Designing a minibinder against a DUF2141 domain-containing protein from Glaciecola

Our target is the Glaciecola DUF2141 domain-containing protein, with this sequence: MNLFQQLTLGSILVLSATAFTQAAEIQLTVSNIQVAKGSIQIAIFNSEETYNNGKAVVTKSIKVTADKLDVSFPNLIDGEYAIKLLHDENDNGRLDTNLVGMPTEGYGFSNNAGRFGPASYADANFAVVGDTPITINIR

The minibinder we start from is: DMSLSERLDMAMYWPKYQKVKKERNPESREAFRKELKEARKKGQLVESTLQQFMKALEKLDEEEAQ

Folding the sequences together gives this model.
């Protein structure tokens, strides 16, 4: 009988319980969707660096069928996050990168930031601790 | 293909670009360049969008200089 064997028997139970109980979830509600067509594009960032460089850690595209939708992002680590939304009403995004002919699109940021321009991470970040409900209104 | 961040940046800065383009004023274009660079420092637009607008503004400068 050695210390590692005792820790393995008791520690397996304790370690297993603690290792599997810390997953967090973002429970997003997107509201104020003006037209029930196209898709909501969602990008989630888990740091200032990923946000500032447009390197989302999770993305989702949700077909719009109502003026509101709910979507979950499970299996996250507790921490700071920020969200960008885009309502692509026509689903016909052109690969053309020129500045002419861009369609008008609804948008949103976490904390409903971005009233006077694109939100910085400082304004858009929020804490995720366990199950975290958040509502973002399309503008 | 444009990322969501690039699409958002374009949508949010497009009205100001159009206003600056219509003004045909080098001082307005330079002020907009400074605004874009400051926004980039604050993470309010990604680098690729900054470069797209810088290129468009340079083209306007060239057109007005001919």
């Amino acid at each position: 009988m050695n210390l590692f064997q005792q820790l393995t028997l008791g520690s397996i139970l304790v370690l297993s319980a603690t290792a599997f109980t810390q997953a967090a979830e973002i429970q997003l509600t997107v509201s104020n969707i003006q037209v029930a067509k196209g898709s909501i594009q969602i990008a989630i960032f888990n740091s200032e660096e990923t946000y500032n460089n447009g390197k989302a850690v999770v993305t989702k595209s949700i077909k719009v069928t109502a003026d509101k939708l709910d979507v979950s992002f499970p299996n996250l680590i507790d921490g700071e996050y920020a969200i960008k939304l885009l309502h692509d009403e026509n689903d016909n995004g052109r690969l053309d990168t020129n500045l002419v002919g861009m369609p008008t699109e609804g948008y949103g940021f976490s904390n409903n930031a971005g009233r006077f321009g694109p939100a910085s991470y400082a304004d858009a970040n929020f804490a995720v601790v366990g199950d975290t409900p958040i509502t973002i209104n399309i503008r | 293909d444009m990322s969501l961040s690039e699409r958002l940046d374009m949508a949010m800065y497009w009205p100001k670009y159009q206003k600056v383009k219509k003004e045909r004023n080098p001082e307005s274009r330079e002020a907009f360049r400074k605004e874009l660079k400051e926004a980039r420092k604050k993470g309010q637009l990604v680098e690729s969008t900054l470069q797209q607008f810088m290129k468009a503004l340079e083209k306007l400068d060239e057109e007005e200089a001919q």

Every structure here is computed, and so is every verdict on whether a change strengthens, weakens or maintains binding; nothing is measured.

We begin with three substitutions in the binder: aspartate in place of Ser5, methionine in place of Arg7 and tryptophan in place of Phe53. The modelled interface deteriorates sharply. In the first helix, position 5 trades a hydrogen bond with the target's Lys84 for a salt bridge, and also touches Gly54. Methionine at 7 keeps the packing on the target's Leu86 and reaches Met102, but being uncharged, it gives up the salt bridges to Asp88 and Glu105. Trp53, in the third helix, has no steady contact. We cannot single out a culprit, and the starting design remains the parent sequence, the one we build on.

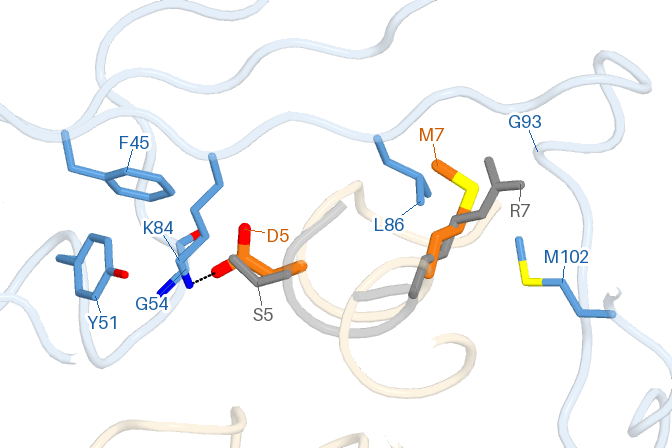
Binder substitutions Asp5 and Met7 near the target's Lys84, Leu86 and Met102, with old side chains in gray, new ones in orange and target residues in blue. Each close-up shows one of several predicted models, with close polar atoms joined by dashes; the discussion ignores those that don't recur across predictions.

In the second trial we put leucine in place of Tyr17, and the modelled interface holds about level. The tyrosine only grazes the target's Leu99, and the leucine makes no lasting contact, so the ring seems to contribute little. Nearby, binder Ala11 picks up the target's Pro103, while binder Met12 and Trp14 lose the target's Phe109 and Val100, respectively. We keep the parent sequence.

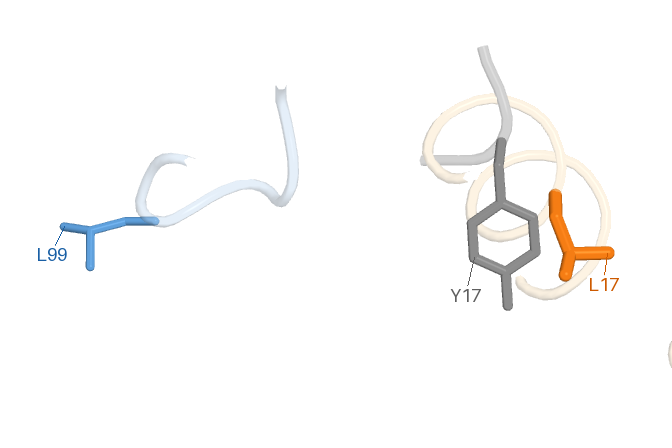
Leucine in place of binder Tyr17, beside the target's Leu99.

Next come tyrosine in place of Arg7, glutamine in place of Leu8 and tyrosine in place of Arg40. The modelled interface deteriorates badly, and the binder can no longer be placed with confidence. So look at what the old residues do. Leu8 rests on the target's Leu86, Tyr107, Phe109 and Lys84, a largely nonpolar patch that probably suits an amide poorly. Binder Arg40, in the second helix, hydrogen-bonds to the target's Asn53 and the backbone of Asn52. With the charge at position 7 also gone, there are several possible causes.

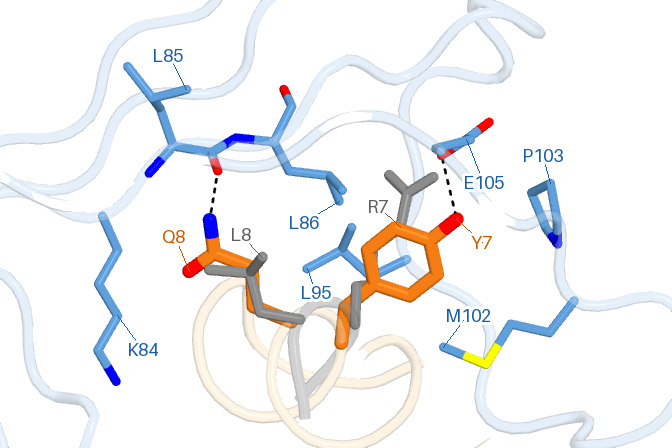
Binder substitutions Tyr7 and Gln8, with target residues including Lys84, Leu86 and Glu105.

Now take phenylalanine in place of Asp1, tryptophan in place of Leu8 and lysine in place of Trp14. The result is a large deterioration of the modelled interface, with no dependable binding geometry. Asp1 has no steady contact to lose. Tryptophan is hydrophobic, but may be too bulky for the space Leu8 occupies, and lysine puts a charge where Trp14 lies against the target's Leu99 and Val100. Either could hurt.

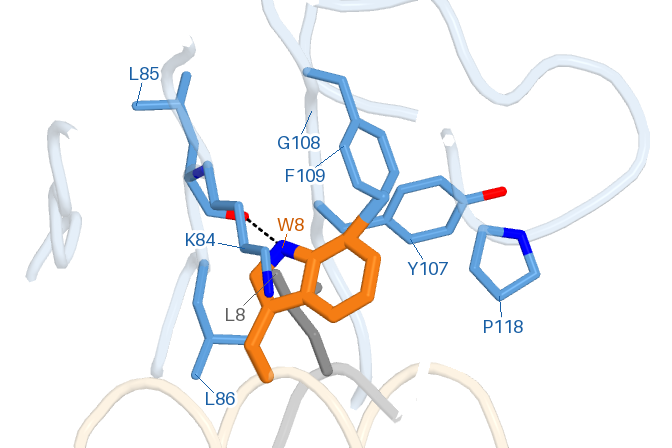
Tryptophan in place of binder Leu8, among target residues including Leu86, Tyr107 and Phe109.

With arginine in place of Met12, on its own, the modelled interface clearly deteriorates. The methionine lies across the target's Tyr107, Phe109, Gly117 and Pro118. Arginine keeps the glycine and proline but loses both aromatic rings, and the binder's Tyr13 comes away from Pro118 as well. My inference is that this spot favors a flexible, nonpolar side chain that can settle against the rings, which a charged group that prefers water does less well.

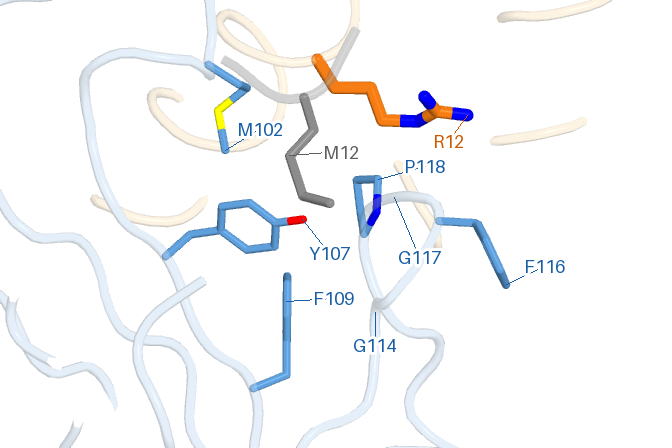
Arginine in place of binder Met12, near the target's Tyr107, Phe109, Gly117 and Pro118.

The sixth trial combines tyrosine in place of Asp1, glutamate in place of Leu4 and leucine in place of Met12. Here the modelled interface deteriorates severely, leaving the binder's position uncertain. In the parent sequence, Leu4 nestles against the target's strands at Gln41, Ile42, Ala43, Lys84 and Leu86. Burying a carboxylate there would probably be costly, though branched leucine might also fit less well than methionine at 12.

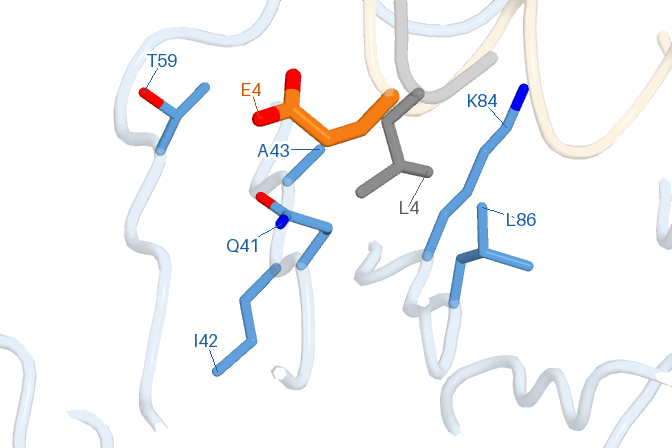
Glutamate in place of binder Leu4, with target residues including Gln41, Ile42, Ala43 and Leu86.

What about lysine in place of Arg7? The modelled interface is essentially unchanged in quality. Lysine stays on the target's Leu86, touches Gly93 and hydrogen-bonds to Gln41, while the salt bridges with Asp88 and Glu105 disappear. So those bridges seem dispensable, at least when another long, basic side chain finds other partners. The parent sequence keeps its arginine.

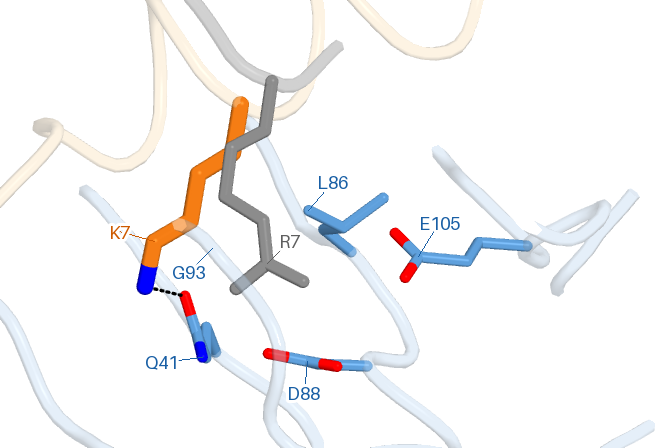
Lysine in place of binder Arg7, near the target's Gln41, Leu86, Asp88 and Glu105.

We then put leucine in place of Tyr13, and the modelled interface improves. Both side chains lean on the target's Pro118, so the contacts alone do not explain the gain. Leucine may fit the nonpolar proline ring more neatly, and it generally favors a helix more than tyrosine does. We carry Leu13 forward in the new parent sequence.

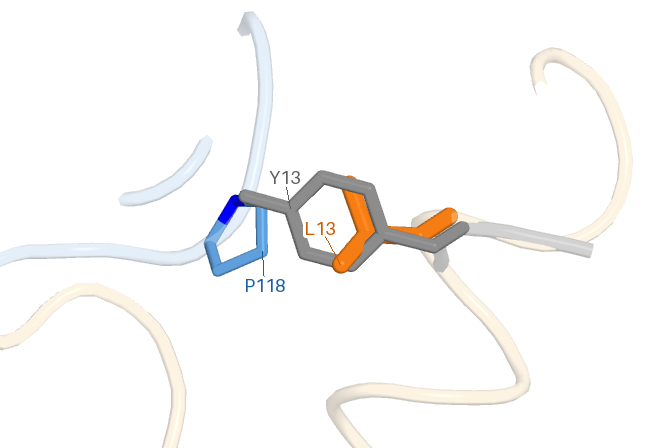
Leucine in place of binder Tyr13, next to the target's Pro118.

On that background we try glutamine in place of Asp1, serine in place of Leu8 and glutamine in place of Met10. The modelled interface deteriorates greatly, and no convincing placement emerges. Met10 now only brushes the target's Leu95, whereas Leu8 sits on Lys84, Tyr107 and Phe109. A small, polar serine would leave much of that surface uncovered, which makes it my main suspect, although it is not tested alone.

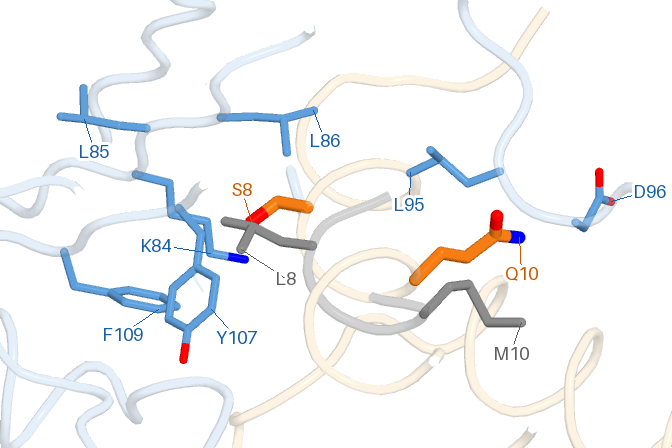
Binder substitutions Ser8 and Gln10, with target residues including Lys84, Leu95, Tyr107 and Phe109.

The tenth trial brings phenylalanine in place of Met2, glutamine in place of Met12 and serine in place of Leu45. A steep deterioration of the modelled interface follows, without a trustworthy complex to inspect. The binder's Met2 and Leu45 hardly engage the target in this parent sequence. Glutamine is about as long as methionine but brings a polar tip to the target's Tyr107 and Phe109. That would fit what we saw with arginine, though the other two substitutions may contribute.

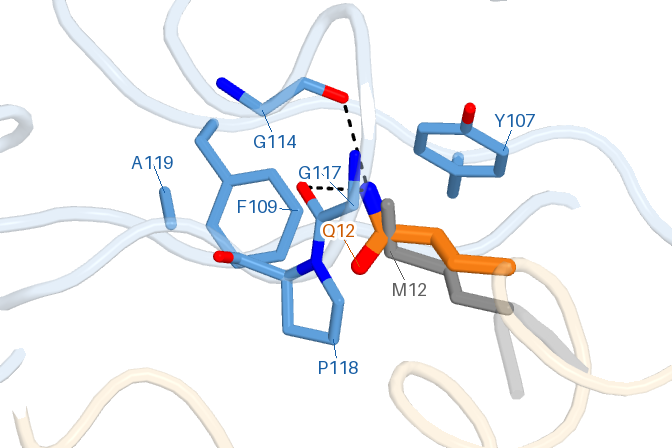
Glutamine in place of binder Met12, near the target's Tyr107, Phe109 and Pro118.

Alanine in place of Pro26 leaves the modelled interface about as good as before. This position is in the binder's second helix, and neither residue has a steady contact with the target. The binder's Val46 slips off the target's Asn53 at no evident cost. We do not adopt the alanine.

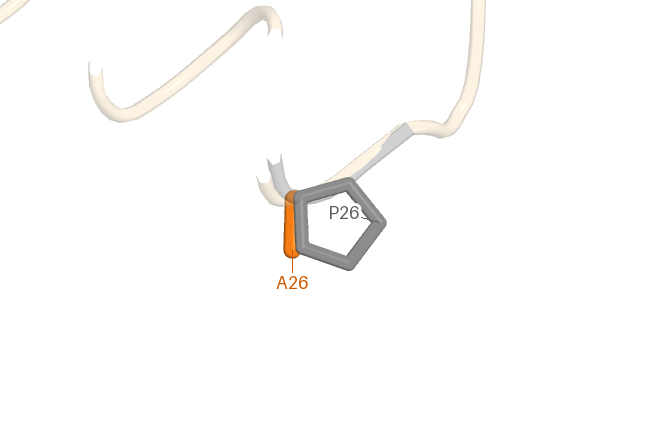
Alanine in place of binder Pro26, with no target residue near enough to draw.

Now consider glutamate in place of Asp9, arginine in place of Gln44 and leucine in place of Met54. Together, they improve the modelled interface. Asp9 has no steady partner, but glutamate, one carbon longer, forms a salt bridge with the target's Lys84 and packs against Pro118. In the binder's loop, Arg44 keeps the glutamine's hydrogen bond to the Pro118 backbone and its packing on Pro118 and Ser120, and adds a salt bridge to the target's Asp123. Position 54 stays off the interface. Elsewhere, binder Pro15 gains the target's Met102, and binder Leu45 gains Pro118. The new charge pairs are a plausible explanation, but the credit belongs to the set, and all three enter the parent sequence.

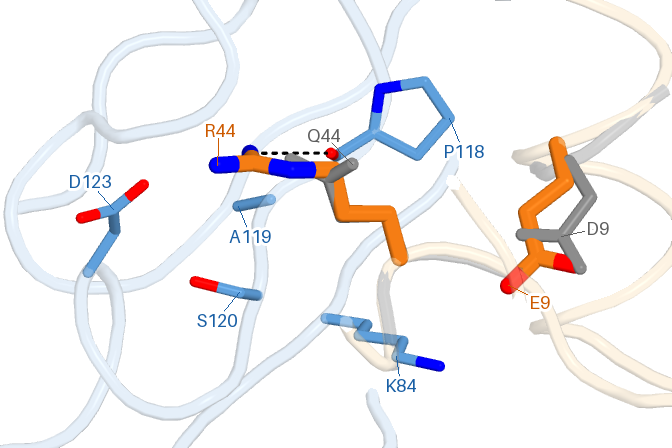
Binder substitutions Glu9 and Arg44, with target residues including Lys84, Pro118, Ser120 and Asp123.

With arginine in place of Lys59, the modelled interface neither improves nor deteriorates appreciably. We are exchanging one positive residue for another in the third helix, and neither engages the target. Binder Leu4 loses touch with the target's Ala43, apparently without consequence. Lys59 stays.

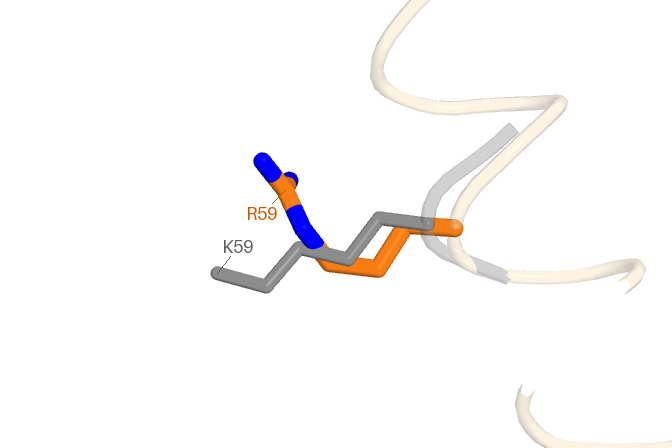
Arginine in place of binder Lys59, with no target residue within drawing range.

Next is isoleucine in place of Leu8, and the modelled interface holds steady. Isoleucine keeps the target's Lys84, Tyr107 and Phe109 and adds Leu86. Binder Leu4 and Ala11 gain the target's Leu86 and Pro103, respectively, while binder Val46 loses its contact with Asn53. The site evidently accepts another aliphatic residue of the same size, but notice that extra contacts need not make a better design. We retain leucine.

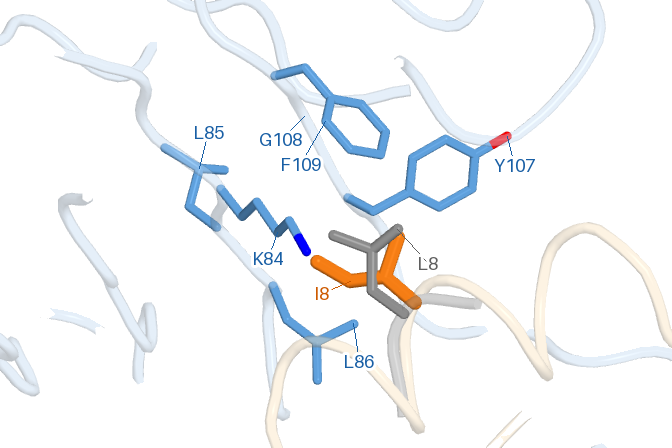
Isoleucine in place of binder Leu8, against the target's Lys84, Leu86, Tyr107 and Phe109.

The fifteenth trial has isoleucine in place of Pro15, serine in place of Lys42 and glutamate in place of Gly43. The modelled interface deteriorates heavily, and the binder docks differently. Position 15 moves from the target's Met102 to Tyr107 and Pro118. Positions 42 and 43 lose their faint contacts around the target's Ser120. Proline and glycine both have unusual backbone preferences, so replacing them may alter the shape that presents the first helix and the loop together.

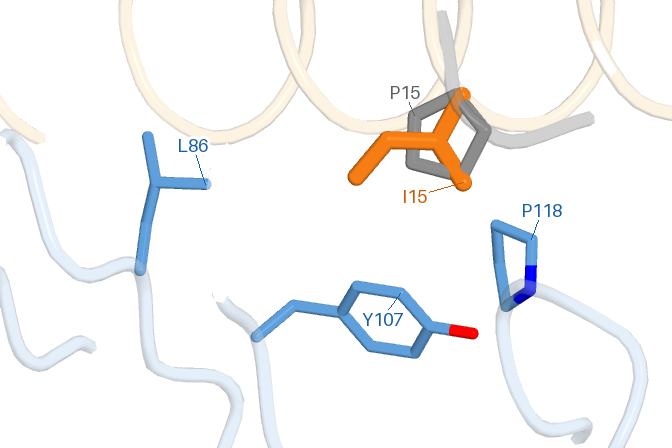
Isoleucine in place of binder Pro15 near the target's Leu86, Tyr107 and Pro118, with the old binder overlaid on the new pose.

We turn to leucine in place of Met2, proline in place of Met12 and methionine in place of Trp14. The modelled interface deteriorates by a wide margin. Leu2 only skims the target. Pro12 keeps most of the methionine's partners, including the target's Tyr107 and Phe109, but proline lacks the backbone hydrogen a helix needs and may distort it. In this parent sequence, Trp14 packs on the target's Pro103 and hydrogen-bonds to the Gly101 backbone; methionine loses that bond and lies on Leu99 and Met102 instead. Binder Leu4 also leaves the target's Ile42, Ala43 and Lys84 for Thr59, suggesting that the helix has shifted.

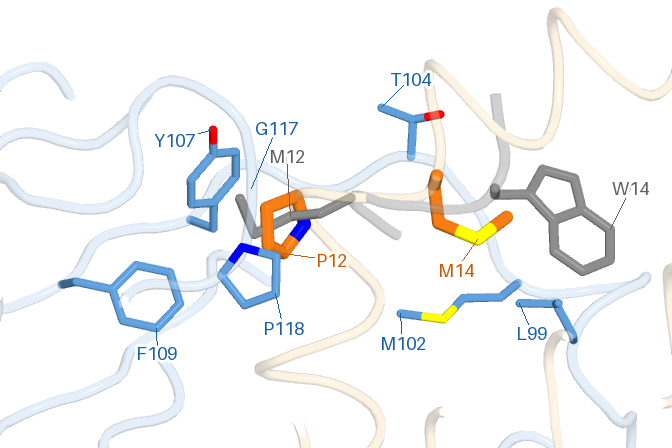
Binder substitutions Pro12 and Met14, with target residues including Leu99, Met102, Tyr107 and Phe109.

Then we have tyrosine in place of Leu8, alanine in place of Met12 and lysine in place of Leu13. The modelled interface deteriorates drastically, and the binder has no reliable placement. Tyrosine may crowd the target's Tyr107 and Phe109, alanine is probably too short to cover the surface under Met12, and lysine brings a charge beside the target's Pro118. Their separate effects are unknown.

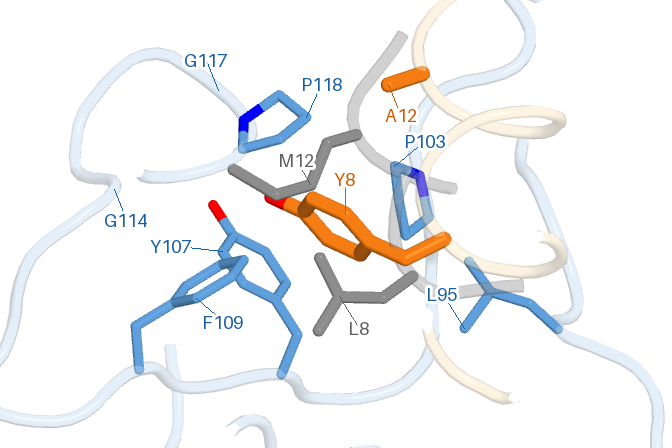
Binder substitutions Tyr8 and Ala12, near the target's Tyr107, Phe109, Gly117 and Pro118.

The best design, then, is the one from the twelfth trial, carrying Glu9, Leu13, Arg44 and Leu54. Its modelled interface is confidently predicted and greatly improved over the start. Here is its sequence: DMSLSERLEMAMLWPKYQKVKKERNPESREAFRKELKEARKKGRLVESTLQQFLKALEKLDEEEAQ

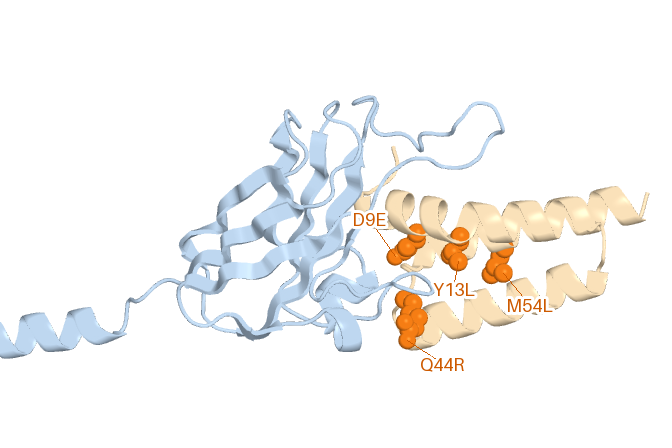
The whole final complex, with the target in pale blue, the binder in pale orange and side chains that differ from the start as orange spheres.

So what does this target want? The predictions favor a helix with a nonpolar face: binder Leu4 against the target's Ile42 and Ala43, leucine or isoleucine at 8 and methionine at 12 against Tyr107 and Phe109, and leucine at 13 on Pro118. The best design also keeps Trp14 and Pro15 against the target's loop from Gly101 to Pro103.

Around that face, they favor long, charged side chains. Arginine or lysine serves at binder position 7, and Glu9 and Arg44, supported only as part of a set with Leu54, pair with the target's Lys84 and Asp123. The substitutions tried at binder positions 17, 26 and 59 make little difference.

The clearest thing to avoid is arginine at binder position 12. More tentatively, since the evidence comes from combined substitutions, the predictions argue against a charge at 4, polar or aromatic residues at 8, other departures from Met12, and replacing Trp14, Pro15 or Gly43.